Student: The target is the ferredoxin subunit of nitrite reductase and ring-hydroxylating dioxygenase from Solitalea: MAVKWYKLEGINWIEQDNRNYSLAFQKIGSAKICLLKRGDAIDAFQNKCPHAGGSLSEGWVENDSIVCPVHRHKFDIKNGRETTEQGNCIRIYPVKIIDADLFIGLPVSYLNPINWFK

The starting antibody Fv, numbered sequentially along each chain, is: VH: EVQLVESGGDLVKPGGSLKLSCAASGFSFSYRDISWVRQTPDKRLEWVATISSSGSSTYYPDTVKGRFTISRDNAKNTLYLQMSSLKSEDTAMYYCTRWPTYNIPLESGGSYWGQGTSVTVSS VL: NIMMTQSPSSLAVSAGEKVTMNCKSSQSLVSPFMVMPFLAWYQQKPGQSPKLLIYWVDLRASGVPDRFTGSGSGTDFTLTISSVQTEDLAVYYCHQSNLDYPTTFGGGTKLEIK

Modelled complex:
């Protein structure tokens, strides 16, 4: 598997109006990532909604889905599939904790400097 | 400390019913999918049911669909498996477990199994 | 449904030897939406519950010694123990949960120490 682990620092967690979770945005190289924290569970997924390019970090969570704020498309947080019958998906990224530090796994191709200038 | 503790296993006759419980602690139970997996006497592992973190989705293999019902009570951190129309083929050690998803929260690798509860279906 | 086939079904080695065991899926576990397949290896020692060793093909779970290595892609996956210790006596299961149900386990590989 061609994945590189990045330490996440300076995460600005935004609490969601008494909704027992927080959202954050992170940019690592060309990757734009939405982070979700619910209790001790942390999820990482692509930030760009595939329909109209909305920012998922500006959306909200319903049940097991992240909801895009632009047109309210919903994506399952576990598998990235749209829970409507639209057939779109968002990428899901692995996270892990090492010595209380949070790491995200990104495909090595995201990290190639040649791809950063495209 | 993460713990999953199963209970409710028993000896039952074919056609009978049984309800298993799994008490969870040490992690945010409400935000995890949780599953039942059984180990048959020949040591094979077979997935039995999964319930989504909110409880809104449930999944079963054809071997138990219509006979088993998975449920959860997030306020009590408890998972249940209601079994009915039991067959000798349902004889197994029943585990509650969570397996790795992309939301690995701790150095533990994100997967835990309980100690299991034994179900025997026999005349 | 995705069938998982493990080989060998059993093997016996001396402590210190290298061990390789295989897991083959009936379908590719590659997904355009997941950077890593949900392919895991579990260790079950006698009288114990299964314990996670490797997840997402090649990541060691917390506390798992460096001698355990996962590898593979597509349909072919491997668990390697570089220098077997006496405490490694167990049955090893691979498991896929490639986001589609049913999730399935391999039949297991029993490792014995001579």
């Amino acid at each position: 598997m061609a994945v590189k682990w990045y330490k996440l620092e300076g995460i600005n967690w935004i609490e969601q109006d008494n909704r027992n979770y927080s959202l954050a945005f992170q940019k690592i190289g060309s990757a734009k990532i939405c982070l979700l924290k619910r209790g001790d569970a942390i999820d990482a997924f692509q930030n760009k909604c595939p329909h109209a390019g909305g920012s998922l970090s500006e959306g909200w969570v319903e049940n097991d889905s992240i909801v895009c704020p632009v047109h309210r498309h919903k994506f399952d947080i576990k598998n990235g599939r749209e829970t409507t019958e639209q057939g779109n998906c968002i990428r899901i990224y692995p996270v892990k904790i090492i010595d209380a530090d949070l790491f995200i796994g990104l495909p090595v191709s995201y990290l190639n400097p040649i791809n950063w200038f495209k | 400390e993460v713990q999953l503790v199963e209970s409710g296993g028993d000896l039952v006759k074919p056609g009978g019913s049984l309800k298993l419980s799994c008490a969870a602690s040490g992690f945010s139970f409400s935000y995890r999918d949780i599953s039942w997996v059984r180990q048959t006497p020949d040591k094979r592992l077979e997935w039995v049911a999964t319930i989504s973190s909110s409880g809104s989705s449930t999944y079963y293999p054809d071997t138990v669909k219509g006979r088993f019902t998975i449920s959860r009570d997030n306020a009590k951190n408890t998972l249940y498996l209601q079994m009915s129309s039991l067959k000798s083929e349902d004889t197994a050690m029943y585990y509650c477990t969570r397996w790795p998803t992309y939301n690995i929260p701790l150095e533990s690798g994100g997967s835990y199994w309980g100690q299991g509860t034994s179900v025997t279906v026999s005349s | 449904n995705i069938m998982m086939t493990q080989s060998p079904s059993s093997l016996a080695v001396s402590a210190g030897e290298k061990v390789t065991m295989n897991c083959k899926s009936s379908q590719s576990l590659v997904s355009p939406f997941m950077v890593m397949p949900f392919l895991a290896w579990y260790q079950q020692k006698p009288g114990q519950s299964p314990k996670l060793l490797i997840y997402w093909v090649d990541l060691r779970a917390s506390g798992v010694p460096d001698r355990f290595t996962g590898s593979g892609s597509g349909t072919d996956f491997t668990l390697t123990i570089s220098s077997v210790q006496t405490e490694d006596l167990a049955v090893y299961y691979c498991h896929q949960s490639n986001l589609d149900y049913p999730t399935t386990f391999g039949g297991g590989t029993k490792l014995e120490i001579k």

Tutor: Every structure and outcome here is a model's prediction, not an experimental finding.

Student: In the model, does VH p.Tyr31Asn + VH p.Arg32Lys + VL p.Leu59Ile tighten or loosen the complex?

Tutor: It loosens the modelled complex. In CDR-H1, Asn31 trades tyrosine's packing against target Arg38 and Gly39 for a backbone hydrogen bond. VH Lys32 keeps the salt bridge to target Asp40 but leaves Ala41, and VH Ser28 loses its hydrogen bonds to Asp40. VL Ile59 only grazes target Trp5, where leucine packed.

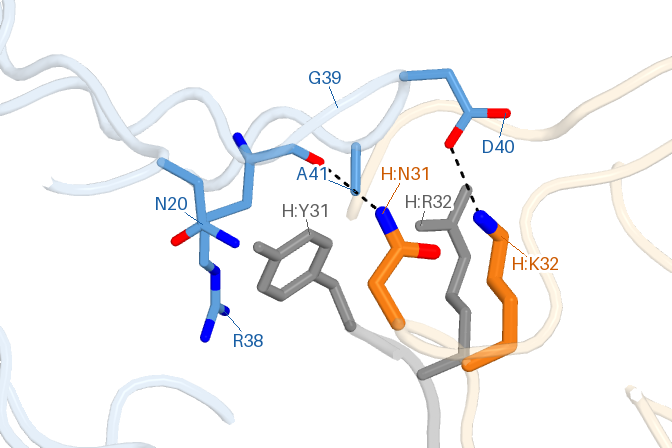
VH p.Tyr31Asn + VH p.Arg32Lys near target Arg38, Gly39 and Asp40, with old side chains gray, new ones orange and target residues blue. These views use one predicted model apiece and draw its polar contacts as dashes; the discussion ignores those that don't recur across predictions.

Student: True or false: VH p.Gly26Asn + VL p.Val35Ile + VL p.Leu99His would cost some binding.

Tutor: True, predicted binding drops. In CDR-L1, the longer Ile35 reaches target Met1 and Leu106 but loses Tyr93, perhaps fitting that hydrophobic patch less neatly. VL His99 adds contact with target Lys78, while VH Asn26 has no stable partner.

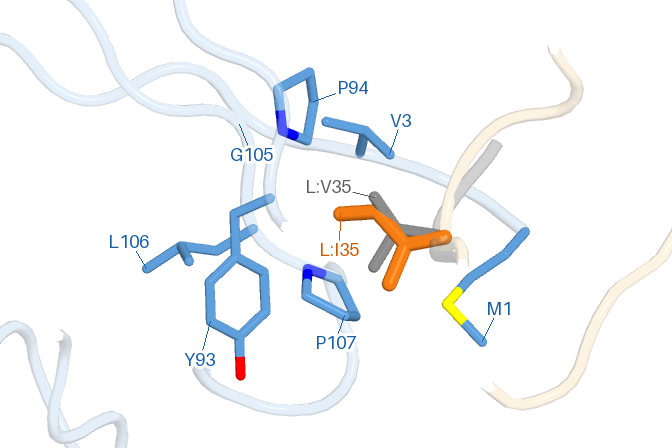
VL p.Val35Ile among target Met1, Val3, Tyr93, Pro94 and Pro107.

Student: Is VH p.Asn103Tyr + VH p.Ile104Phe + VL p.Leu59Lys an upgrade?

Tutor: No, a predicted downgrade. In CDR-H3, Tyr103 leaves target Asp43 for Ala41 and Ile42, although Phe104 gains backbone hydrogen bonds to target Val95 and Ile97. VL Lys59 loses target Trp5 and finds no replacement. Those losses may outweigh the new bonds.

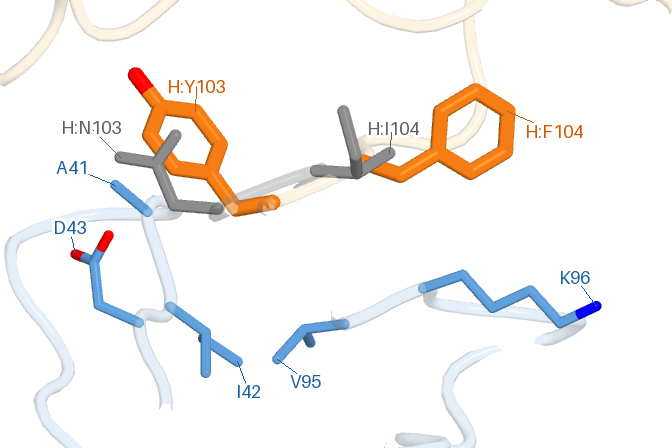
VH p.Asn103Tyr + VH p.Ile104Phe beside target Ala41, Ile42, Asp43 and Val95.

Student: Does VH p.Tyr31Phe + VL p.Val57Ile hurt binding?

Tutor: No, predicted binding is essentially unchanged. VH Phe31 rests on target Arg38 and Gly39 as tyrosine does, suggesting the hydroxyl is dispensable. Neither VL side chain engages the target. The starting design remains the running best.

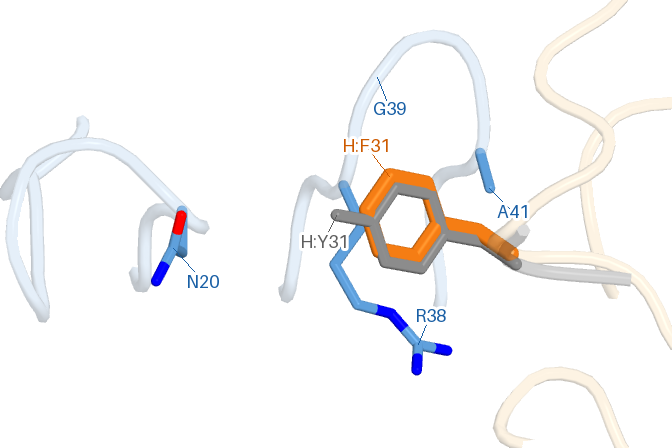
VH p.Tyr31Phe beside target Arg38 and Gly39.

Student: Does VH p.Asn103Ser + VL p.Met34Tyr make the complex tighter or looser?

Tutor: Tighter in the model, so this becomes the running best. VH Ser103 hydrogen-bonds to target Asp43, which asparagine merely touches; a short hydroxyl-bearing side chain seems to fit here. VL Tyr34 keeps methionine's contact with target Ile92, and VL Leu99 gains a backbone hydrogen bond to target Arg81. Either mutation could be responsible.

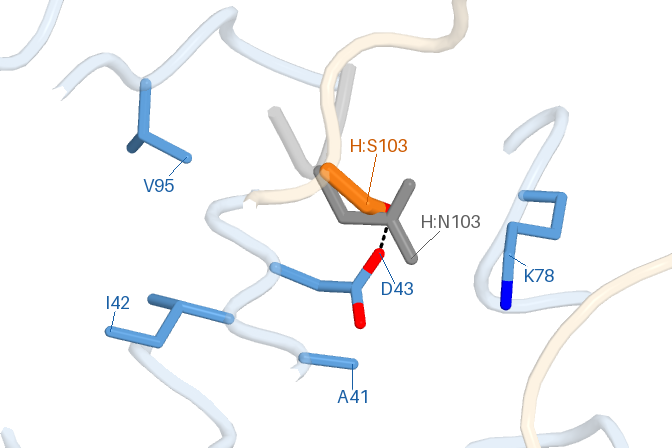
VH p.Asn103Ser near target Asp43 and Lys78.

Student: True or false: VH p.Arg32His + VH p.Ile104Val + VL p.Phe33Trp would sacrifice binding.

Tutor: False; predicted binding improves, and all three carry forward. VH His32 replaces the salt bridge to target Asp40 with a hydrogen bond. The smaller VH Val104 now nestles against target Ile42, keeping Val95 and Ile97. VL Trp33 retains phenylalanine's contacts with target Cys89, Arg91 and Ile92. VH Ser103 also gains a hydrogen bond to target Lys78, so the loops may sit better overall.

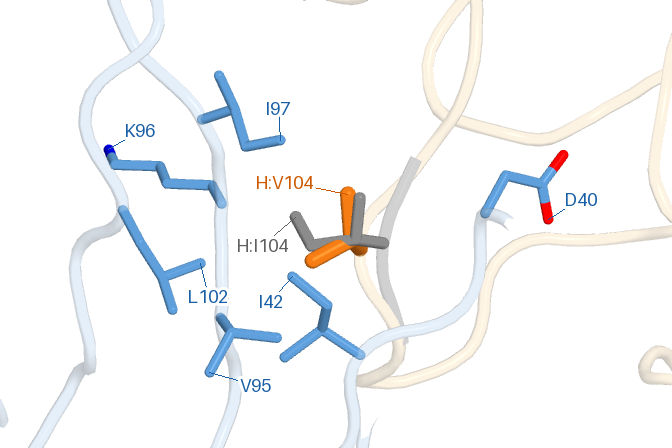
VH p.Ile104Val among target Ile42, Val95 and Ile97.

Student: Would VH p.Tyr31Arg + VH p.Ser56Ile + VL p.Asp100Trp count as an upgrade?

Tutor: No, it is a computed downgrade. VH Arg31 loses target Gly39 and sits against the likewise positive Arg38. VH Ile56 exchanges a hydrogen bond to target Asp64 for contact with Asn63. In CDR-L3, Trp100 touches target Asn79 and Arg81 but cannot replace aspartate's salt bridge to Arg81. Poorer charge matching is a plausible cause.

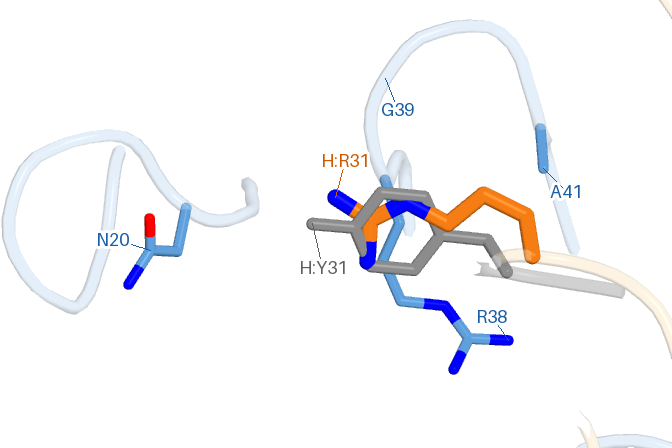
VH p.Tyr31Arg near target Arg38 and Gly39.

Student: Is binding hurt by VH p.Ser28Ile + VH p.Ser103Asp + VH p.Leu106Arg?

Tutor: Yes, predicted binding suffers badly, and the binder shifts position. VH Ile28 loses serine's hydrogen bonds to target Asp40, and VH His32 lets go of it too. VH Asp103 forfeits the bonds to target Asp43 and Lys78, possibly repelled by Asp43. VH Arg106, like leucine, finds no lasting contact.

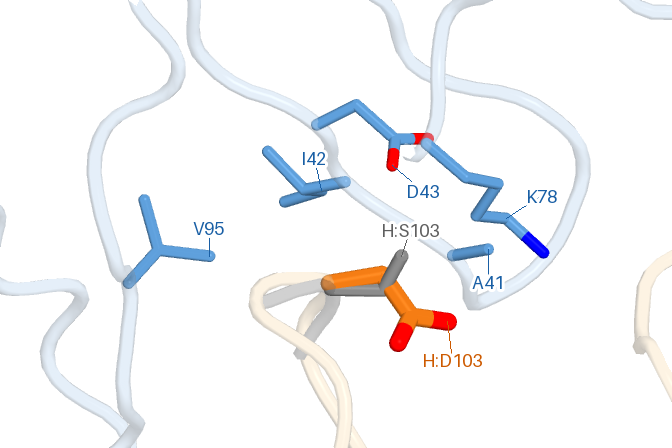
VH p.Ser103Asp near target Asp43 and Lys78.

Student: Does the complex tighten or loosen with VH p.His32Tyr + VL p.Tyr34Arg + VL p.Asp100Gly?

Tutor: The computed complex loosens. VH Tyr32 preserves the contacts with target Asp40 and Ala41, and VL Arg34 keeps target Ile92 while adding Asn79. The clearest loss is VL Gly100, which has no side chain to pair with target Arg81, though its share is uncertain.

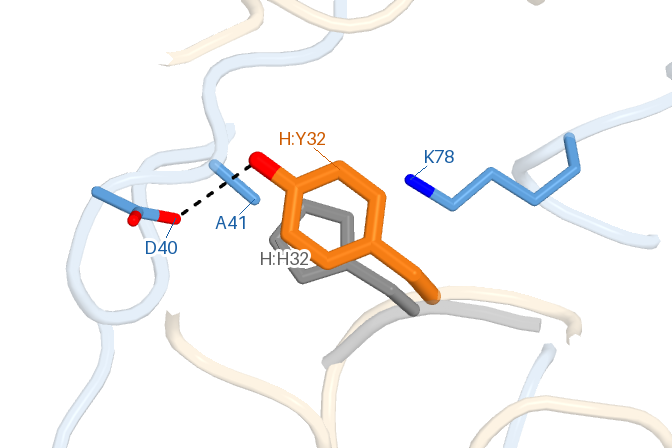
VH p.His32Tyr beside target Asp40 and Ala41.

Student: True or false: VH p.Ser103Lys + VL p.Pro32Thr + VL p.Tyr34His would weaken binding.

Tutor: True, predicted binding falls sharply. VH Lys103 forms a salt bridge with target Asp43, but loses Lys78 and brings positive charge near Arg38. VH Ser53 and Ser54 lose backbone hydrogen bonds to target Asp64. VL Thr32 keeps the backbone bond to target Arg91, and VL His34 still touches target Ile92. With opposite target charges so close together, VH position 103 may suit a small, neutral residue best.

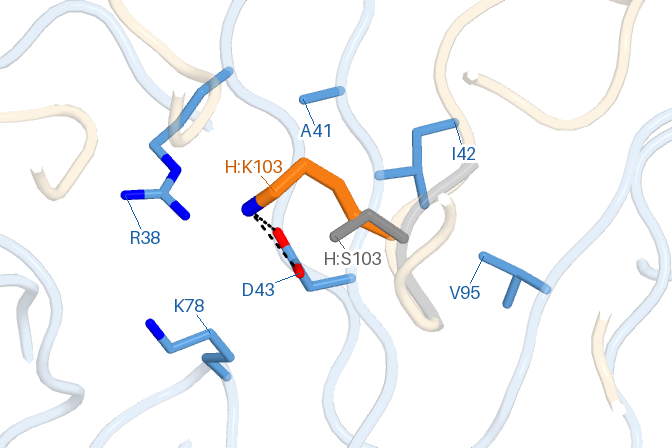
VH p.Ser103Lys among target Arg38, Asp43 and Lys78.

Student: Is VH p.Ser53Asn + VL p.Val35Phe a step up?

Tutor: No, the model makes it a step down. In CDR-H2, Asn53 still hydrogen-bonds to target Asp64 but loses the backbone bond. VL Phe35 keeps valine's partners and adds target Met1. As with isoleucine, extra bulk brings no evident benefit, though neither is tested alone.

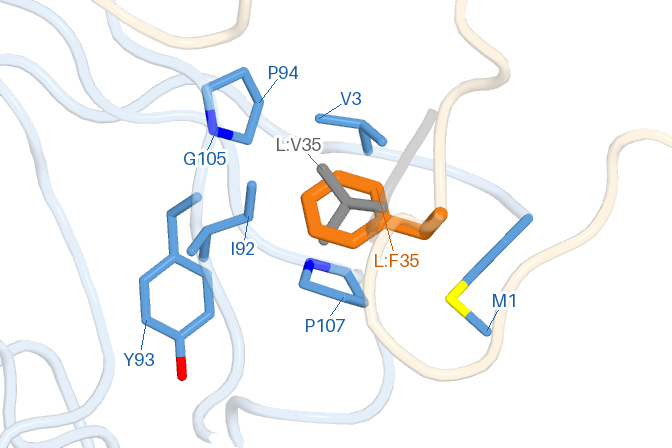
VL p.Val35Phe among target Met1, Val3, Tyr93, Pro94 and Pro107.

Student: Does VH p.Ser56Val + VH p.Pro105Ser + VL p.Leu59Glu harm binding?

Tutor: No, it helps predicted binding and becomes the running best. In CDR-L2, Glu59 forms a salt bridge with target Lys96, which leucine only brushes. VH Val56 trades the hydrogen bond to target Asp64 for packing against Asn63, and VH Ser105 just reaches target Asp40. Isoleucine makes the same trade at VH position 56 in a losing trial, so the salt bridge is the more tempting explanation, but it is unproven.

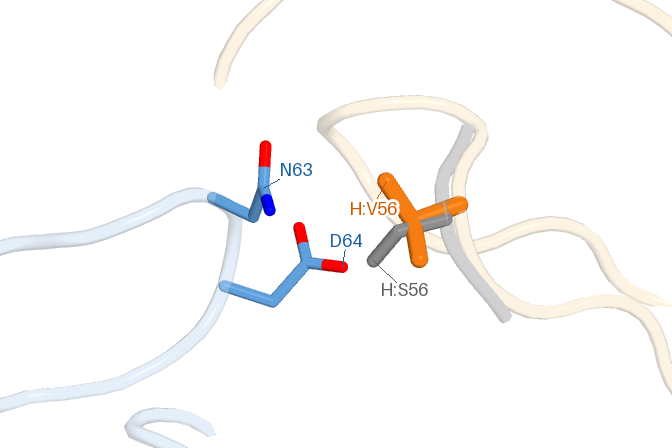
VH p.Ser56Val beside target Asn63 and Asp64.

Student: Does VL p.Glu59Gln + VL p.Asn98Ala + VL p.Leu99Asn tighten or loosen things?

Tutor: Neither; the modelled complex is about as tight, and the running best stays. VL Gln59 hydrogen-bonds to target Lys96, suggesting a polar partner can suffice without a charge. VL Ala98 gives up a faint contact with target Arg81, while VL Asn99 swaps packing on target Asn79 for a backbone bond to Arg81.

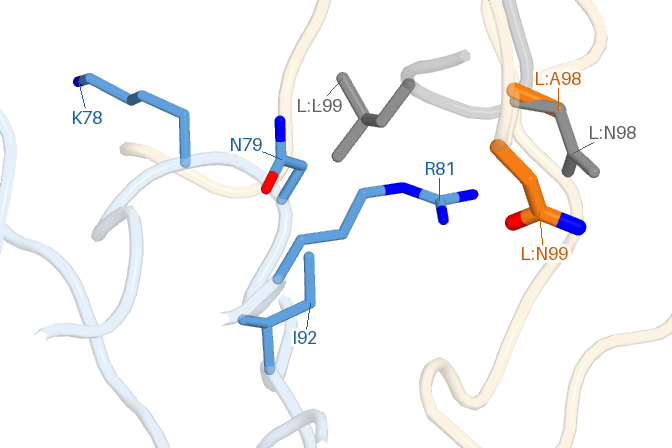
VL p.Asn98Ala + VL p.Leu99Asn near target Asn79 and Arg81.

Student: True or false: VL p.Phe38Asn + VL p.Tyr101Ser would give up some binding.

Tutor: True, the model expects weaker binding. VL Phe38 only skims target Ile92, VL Tyr101 has no stable contact, and neither replacement engages the target. VH Ser53 loses its backbone bond to target Asp64. Direct contacts explain little here; the rings may support the binder's loops.

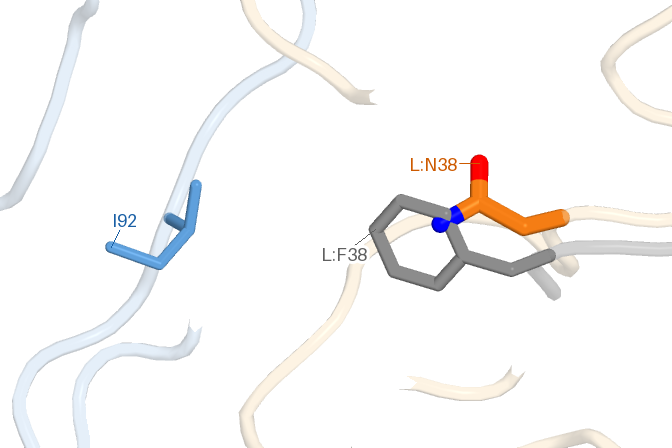
VL p.Phe38Asn near target Ile92.

Student: Which design is best overall?

Tutor: The one from trial 12, predicted to be far better than the start, with a confidently modelled interface. It carries VH p.Arg32His + VH p.Ser56Val + VH p.Asn103Ser + VH p.Ile104Val + VH p.Pro105Ser + VL p.Phe33Trp + VL p.Met34Tyr + VL p.Leu59Glu.

Its sequence is: VH: EVQLVESGGDLVKPGGSLKLSCAASGFSFSYHDISWVRQTPDKRLEWVATISSSGVSTYYPDTVKGRFTISRDNAKNTLYLQMSSLKSEDTAMYYCTRWPTYSVSLESGGSYWGQGTSVTVSS VL: NIMMTQSPSSLAVSAGEKVTMNCKSSQSLVSPWYVMPFLAWYQQKPGQSPKLLIYWVDERASGVPDRFTGSGSGTDFTLTISSVQTEDLAVYYCHQSNLDYPTTFGGGTKLEIK

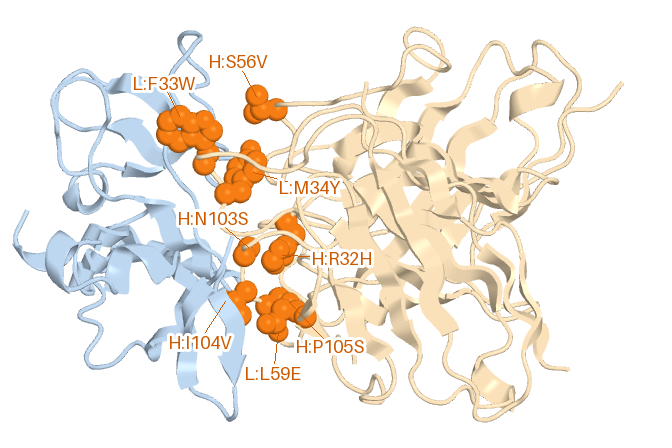
The whole final complex, with the target pale blue, the binder pale orange and side chains that differ from the start as orange spheres.

Student: What does this target want from a binder?

Tutor: The predictions favor hydrogen-bond donors at its acidic residues: VH Ser28 and His32 for target Asp40, VH serines 52 to 54 for Asp64, and a small, neutral VH Ser103 between Asp43 and Lys78. Target Arg81 suits an acidic VL Asp100, and Lys96 suits glutamate or glutamine at VL 59.

They also favor aromatic rings at VH 31 against target Arg38 and Gly39, at VH 102 and VL 33, 34 and 56 around the target's Ile92 to Pro94 stretch, and compact valines at VH 104 and VL 35.

Although these changes never appear alone, the predictions argue against charge or bulk at VH 103, enlarging VL 35, replacing VH Ser28 or VL Asp100, and removing the rings at VH 31, VL 38 and VL 101.